A minibinder for an Azospirillum helix-turn-helix protein

The target is a helix-turn-helix domain-containing protein from Azospirillum.

Target sequence: MGSQDPTSVDELGSRISLVVGLYKTKTQAARSAGTTLEMLNRYIRGEHKLPLEKATGLCEPVGVSMNWLAWGIGPMLLSDCTPAAPSALDRMDEALLANLVEGVDVFLAAEDLQLPPRHKARVTVLFYRLLERRRARLQTEGSDIPPELRIGGHPVDISADPDLSDIVRLAE

Starting binder: SKRRLLYEQADDMAALIDDEEAQRKYWEGFEEAMAEAEGDSPDTFDEVFPRAKRLLRRYKEEARRR

Predicted structure:
């Protein structure tokens, strides 16, 4: 069976290393996992797959989510999982998405460009992530939020932003 | 996490490259950029995106020539 494992051993090893960093020493982490330091290093390097019982022993004393270790889903720490947080989809900014979708279509029409539907979808998702992060940064800084990033704003002006306009043209 | 979001953005960019060999070269360059950025600080996120855009341009152009 040549199916892709949902969890890459390299990505799992990286998350194991982060959990180990919560312990005072790597030896203490190995002891908690019920393994040797050498085997812990092999799990981190992706040379062996971490068994479930060792993963629980590693995560439980430091309050790490097993879902996060296994899949990279949700917060790393259990203290950050309570109360149950809304899903990422429940937090999607509908106004930002609408302004972006309109902005992409306006730009494509103005530039007489057409994108394959799959490329248009990926560009839209990419730009949503970029703009959401930009807004979050501005909010943290206490800066004014541009109109295209607010409820009731106007379409994203892709032509004014080389980071966006260059990517749209490359997506053709 | 910042690392996770950067990889998701890179995946969206990589999906714009139809040629599989060019896409693999894009990923190799992106992994190099991430390794350099992760060695320094979280503030290097701003440096990764311009580099990823240059990689996209390079490998779209390379794929067009084949």

All structures and effects here are computed rather than measured, with each outcome drawn from comparing predicted interfaces.

What happens when the binder takes R4→M, L16→I and D18→V? R4 grazes target I73, L16 rests on target H119, V123 and A171, and D18 pairs with target R118 and hydrogen-bonds to H119. The candidate scores far below the start. It has no reliable placement, and the blame cannot be divided among the substitutions.

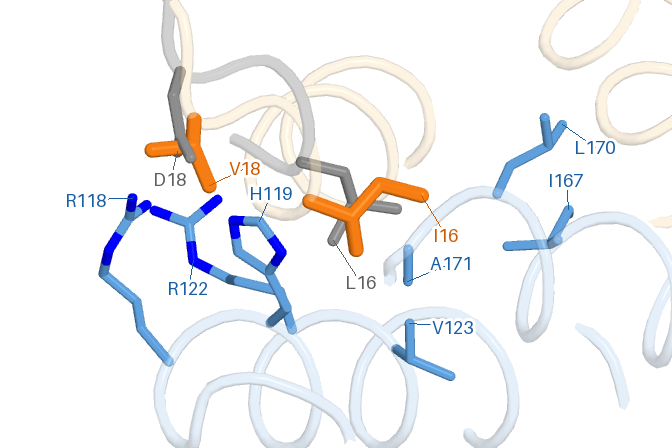
L16→I and D18→V overlaid on the earlier pose near target R118, H119 and V123, with old side chains gray, new ones orange and target residues blue. The close-ups each come from a single predicted structure, whose polar contacts are dashed; the discussion ignores those that don't recur across predictions.

How do E8→Q, K53→L and K60→R fare? E8 forms a salt bridge with target R129, K53 bridges to target D163 and D166, and K60 hydrogen-bonds to the target backbone at L170 and E172. The predicted loss is large, and no dependable pose emerges to explain it.

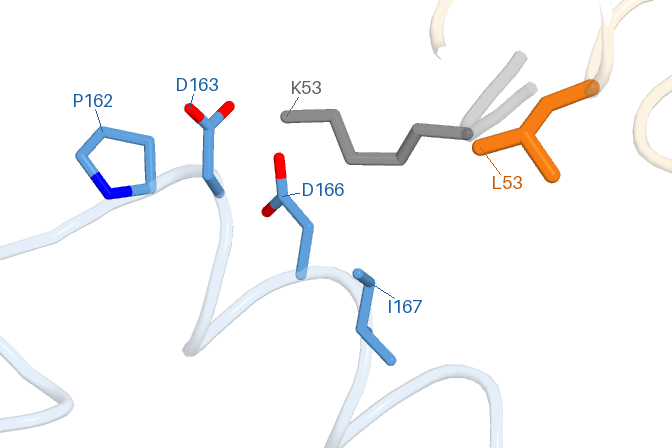
K53→L overlaid on the earlier pose near target D163, D166 and I167.

What if the same polar contacts are changed by E8→Q, K53→Y and K60→E? This set is predicted to destabilize the complex greatly. The binder again lacks a trustworthy position, so the cause stays open.

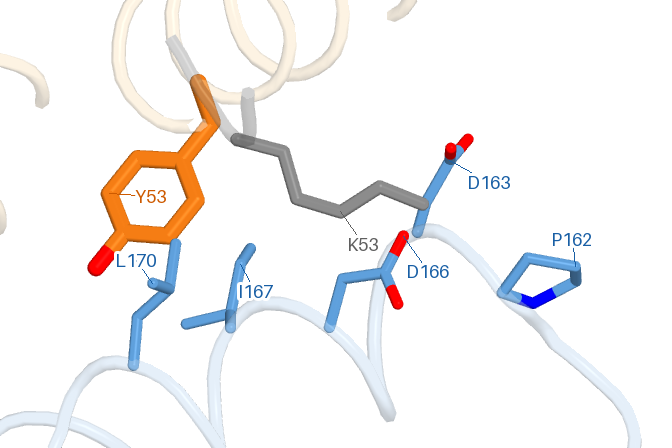
K53→Y beside target D163, D166 and I167.

Does E8→D, shortening the acid paired with target R129, matter? The prediction hardly moves, and the start remains the parent sequence. D8 touches R129 without a salt bridge, suggesting that this bridge is dispensable.

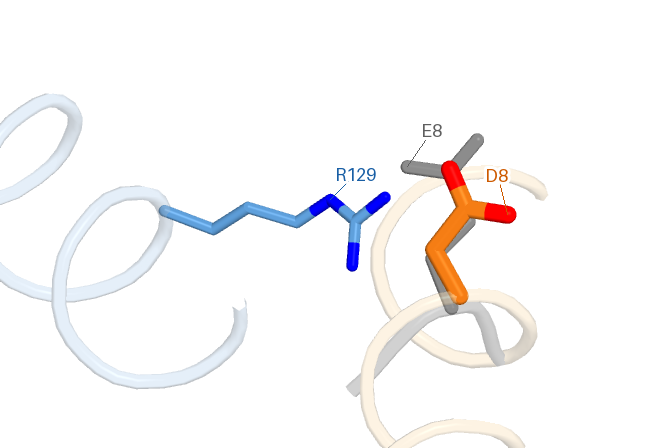
E8→D beside target R129.

And D12→V? D12 bridges target R122 and R129 and lies against L126. The candidate scores far below the parent sequence. Valine touches R122 and L126, but the binder shifts, and its D11 and D18 lose their salt bridges too. An acid between these arginines probably holds the whole stretch in register.

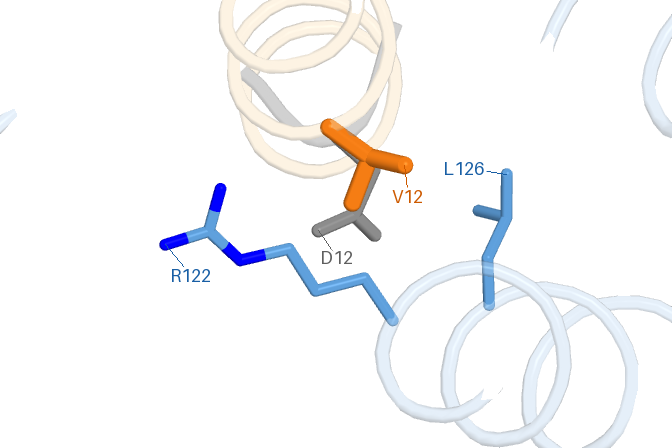
D12→V near target R122 and L126, with the old binder overlaid on the new pose.

What comes of P42→D, at a third-helix position with no lasting target contact? It brings a predicted gain and joins the parent sequence. D42 forms salt bridges with target R133 and R137, while binder F45 reaches target L130 and binder D46 pairs with R133. Matching this positive patch likely helps, and removing proline may also let the helix settle differently.

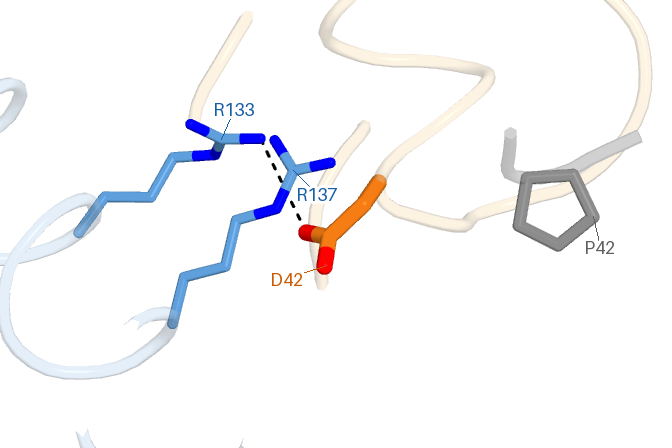
P42→D near target R133 and R137, with the old binder overlaid.

What does A15→L do where the first helix meets target R122? A large predicted loss follows. Leucine reaches target T35 and T36 as well, the pose moves, and binder D11 loses its bridge to R122. The extra bulk seems to push the helix out of place.

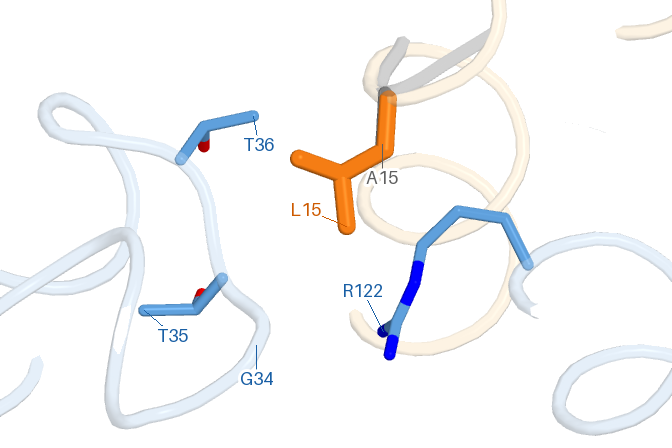
A15→L near target T35, T36 and R122, with the old binder overlaid.

How about K53→N, replacing the lysine that pairs with target D163 and D166 and leans on I167? It is predicted to destabilize the complex sharply. Asparagine keeps only the I167 contact, apparently giving up the charge pairs while offering little nonpolar surface in return.

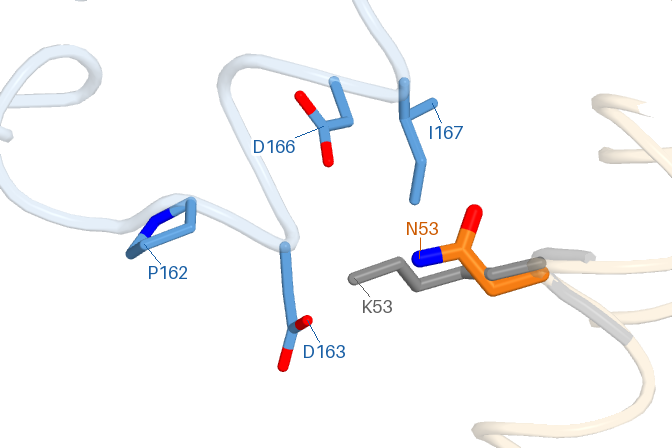
K53→N beside target D163, D166 and I167.

Where do D12→N, A15→V and K60→M lead? D12 bridges target R122 and R129, A15 touches R122, and K60 hydrogen-bonds to the target's terminal backbone. This candidate falls far below the parent sequence. N12 has a hydrogen bond to R122 in place of the bridges, V15 meets target R118 and R122, and M60 only brushes the target. The lost acid is a plausible cause, given D12→V, but is not isolated here.

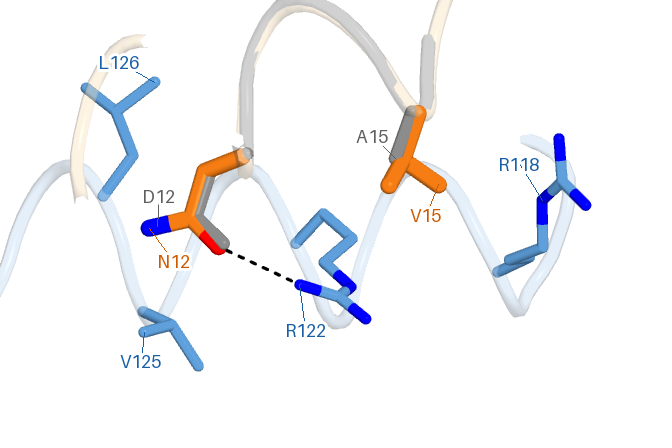
D12→N and A15→V near target R118, R122 and L126, with the old binder overlaid.

What follows from K2→M, Q9→T and K53→I? K2 skims target R133, Q9 lies on target L126, and K53 pairs with target D163 and D166. The trio is predicted to stabilize the complex, and all three are carried forward. M2 settles against R133, T9 keeps L126, and I53 contacts target D163 and I167 without salt bridges. Nonpolar packing may compensate for the charge at 53, though no single substitution can be credited, and leucine there was part of a losing set.

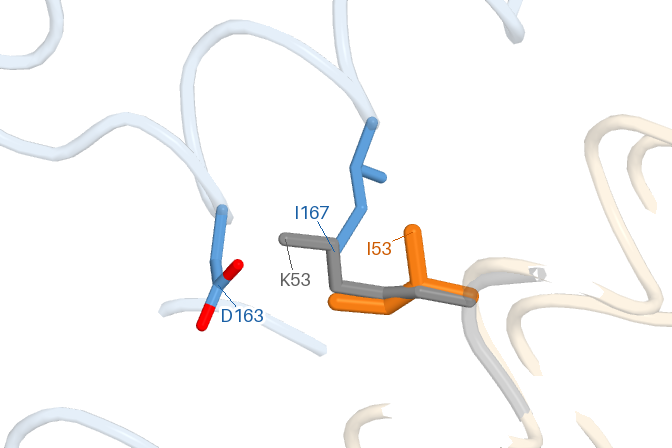
K53→I near target D163 and I167, with the old binder overlaid.

Does F49→Y change things at the ring resting on target L130? The candidate scores about level with the parent sequence and is not kept. Tyrosine makes the same contact, so its hydroxyl appears to add little.

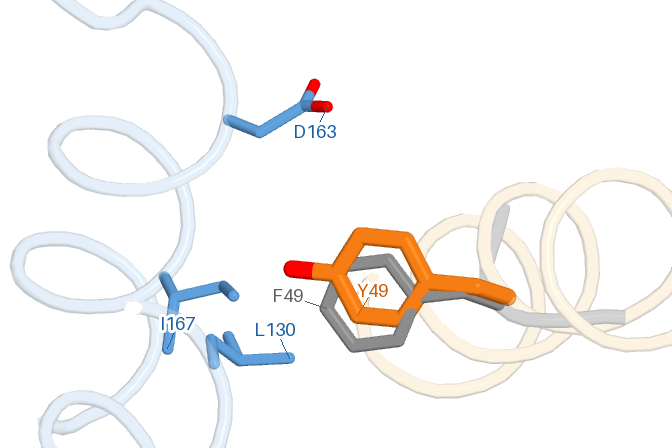
F49→Y beside target L130, D163 and I167.

What about M13→I, D46→L and F49→L? M13 lightly touches target L126 and I167, D46 bridges target R133 and R137, and F49 covers target L130. The result is a large predicted loss. No convincing pose remains, so the missing acid and ring are only suspects.

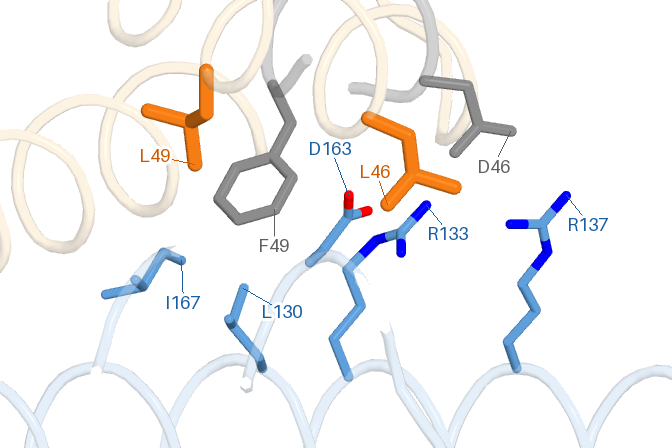
D46→L and F49→L overlaid on the earlier pose near target L130, R133 and R137.

How do R4→L, E8→Q and F49→Y combine? R4 has no steady partner, E8 pairs with target R129, and F49 sits on target L130. There is essentially no predicted change, and the parent sequence stays. L4 remains unengaged, Y49 keeps L130, and Q8 hydrogen-bonds to R129, again suggesting that position 8 needs no charge.

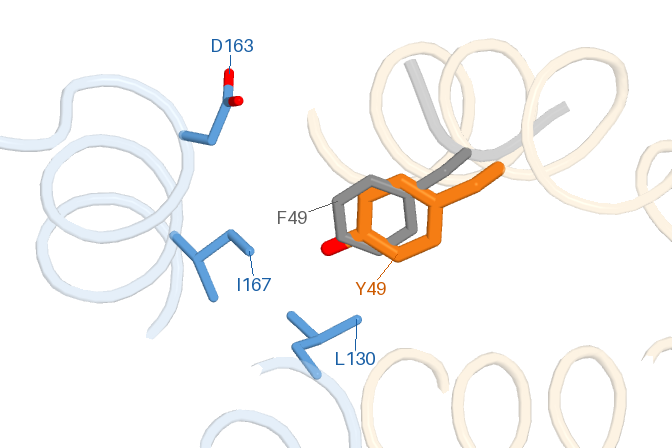
F49→Y in this combination, near target L130, D163 and I167.

What does E8→Q do alone, opposite target R129? It scores about the same and is not adopted. Glutamine still lies against R129, without a salt bridge. The early losses involving E8→Q therefore more likely arose at binder positions 53 and 60, although the parent sequence was different then.

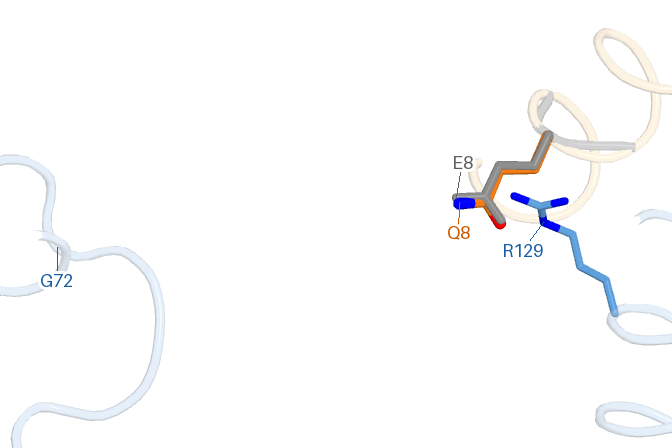
E8→Q beside target G72 and R129.

What is the effect of M2→N, T9→W and L16→V? On the target, M2 contacts R133, T9 contacts L126, and L16 contacts H119, V123 and A171. The candidate scores below the parent sequence. W9 spreads across target L126, R129, L130 and R133, but N2 scarcely reaches R133, V16 loses V123, and binder D46 loses its R133 bridge. Tryptophan's added contacts apparently do not offset those given up.

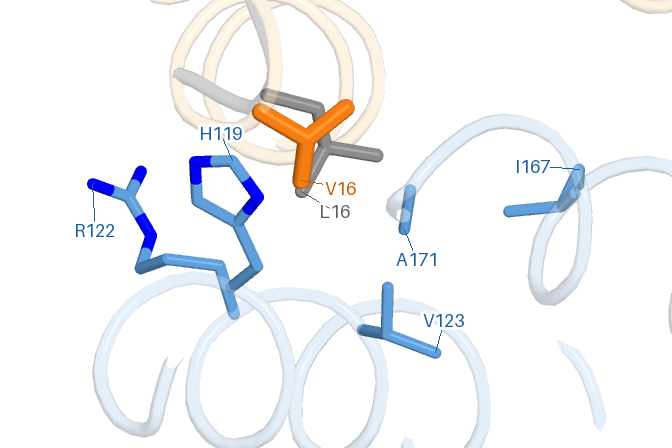
L16→V beside target H119, V123 and A171.

How does the third helix respond to D42→S, F45→Y and D46→W? Both acids bridge target R133 and R137, while F45 lies on target L130 and R133. The predicted loss is large. S42 disengages, Y45 keeps only R133, and W46 lies against target L130, R134 and R137. Bulk seems a poor replacement for charge pairing here, though the three effects cannot be separated.

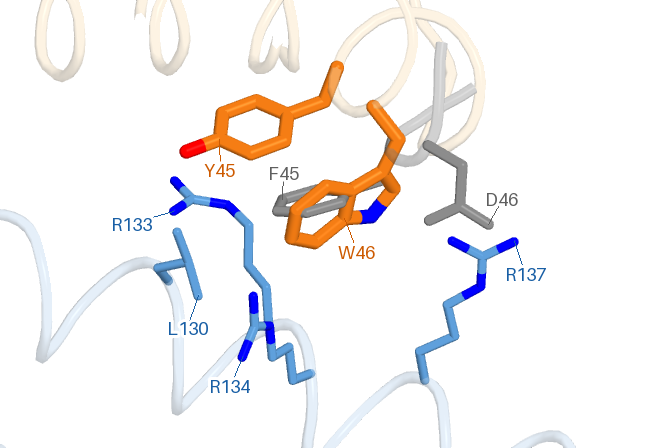
D46→W and F45→Y beside target L130, R133, R134 and R137.

What happens with E8→Q, T9→L and E47→Q? E8 pairs with target R129, T9 touches target L126, and E47 has no regular contact. The set is predicted to destabilize the complex severely. The binder adopts another pose, with Q8 on target R122 and L9 on target R122, L126 and A171. Since E8→Q alone is neutral, leucine may be drawing the helix elsewhere, but E47→Q could also contribute.

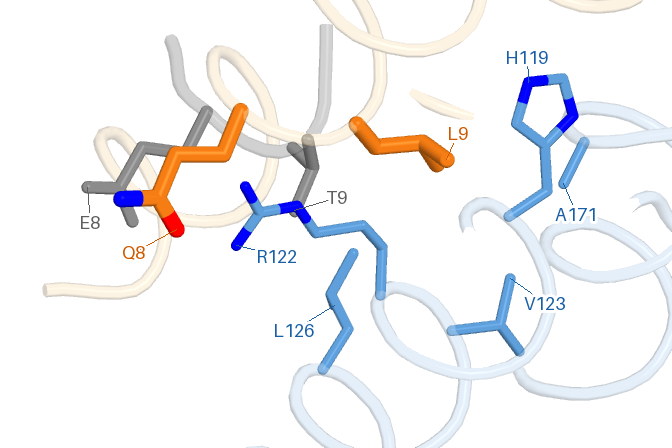
T9→L and E8→Q near target R122, L126 and A171, with the old binder overlaid.

The best design carries K2→M, Q9→T, P42→D and K53→I. It scores far above the start and has a confidently predicted interface.

Final binder: SMRRLLYETADDMAALIDDEEAQRKYWEGFEEAMAEAEGDSDDTFDEVFPRAIRLLRRYKEEARRR

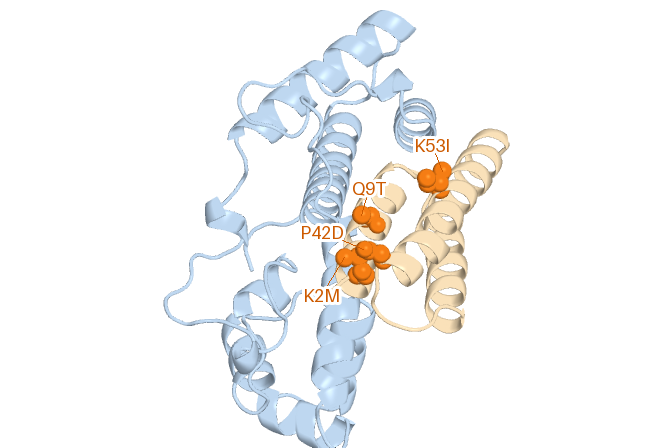
The final complex, with the target pale blue, the binder pale orange and side chains that differ from the start as orange spheres.

The predictions favor a binder that meets this target's arginines with acids. Binder D12 sits between target R122 and R129, supported by binder D11 and D18, while binder D42 and D46 face target R133 and R137. Single substitutions back D12 and D42 most directly, whereas the charge at position 8 appears optional.

Elsewhere, the favored side chains fit closely: a small A15 against target R122, L16 on target V123 and A171, aromatic rings at 45 and 49 over target L130, and L56 on target L170. Binder M2, T9 and I53 are favored as a group. At the edge, binder R57 pairs with target D166, and binder K60 hydrogen-bonds to the target backbone.

The predictions argue against removing the acid at 12, placing leucine at 15 or putting asparagine at 53. More tentatively, because the evidence comes from combined substitutions, they disfavor large hydrophobic residues at 9 and nonpolar replacements for D18 or D46.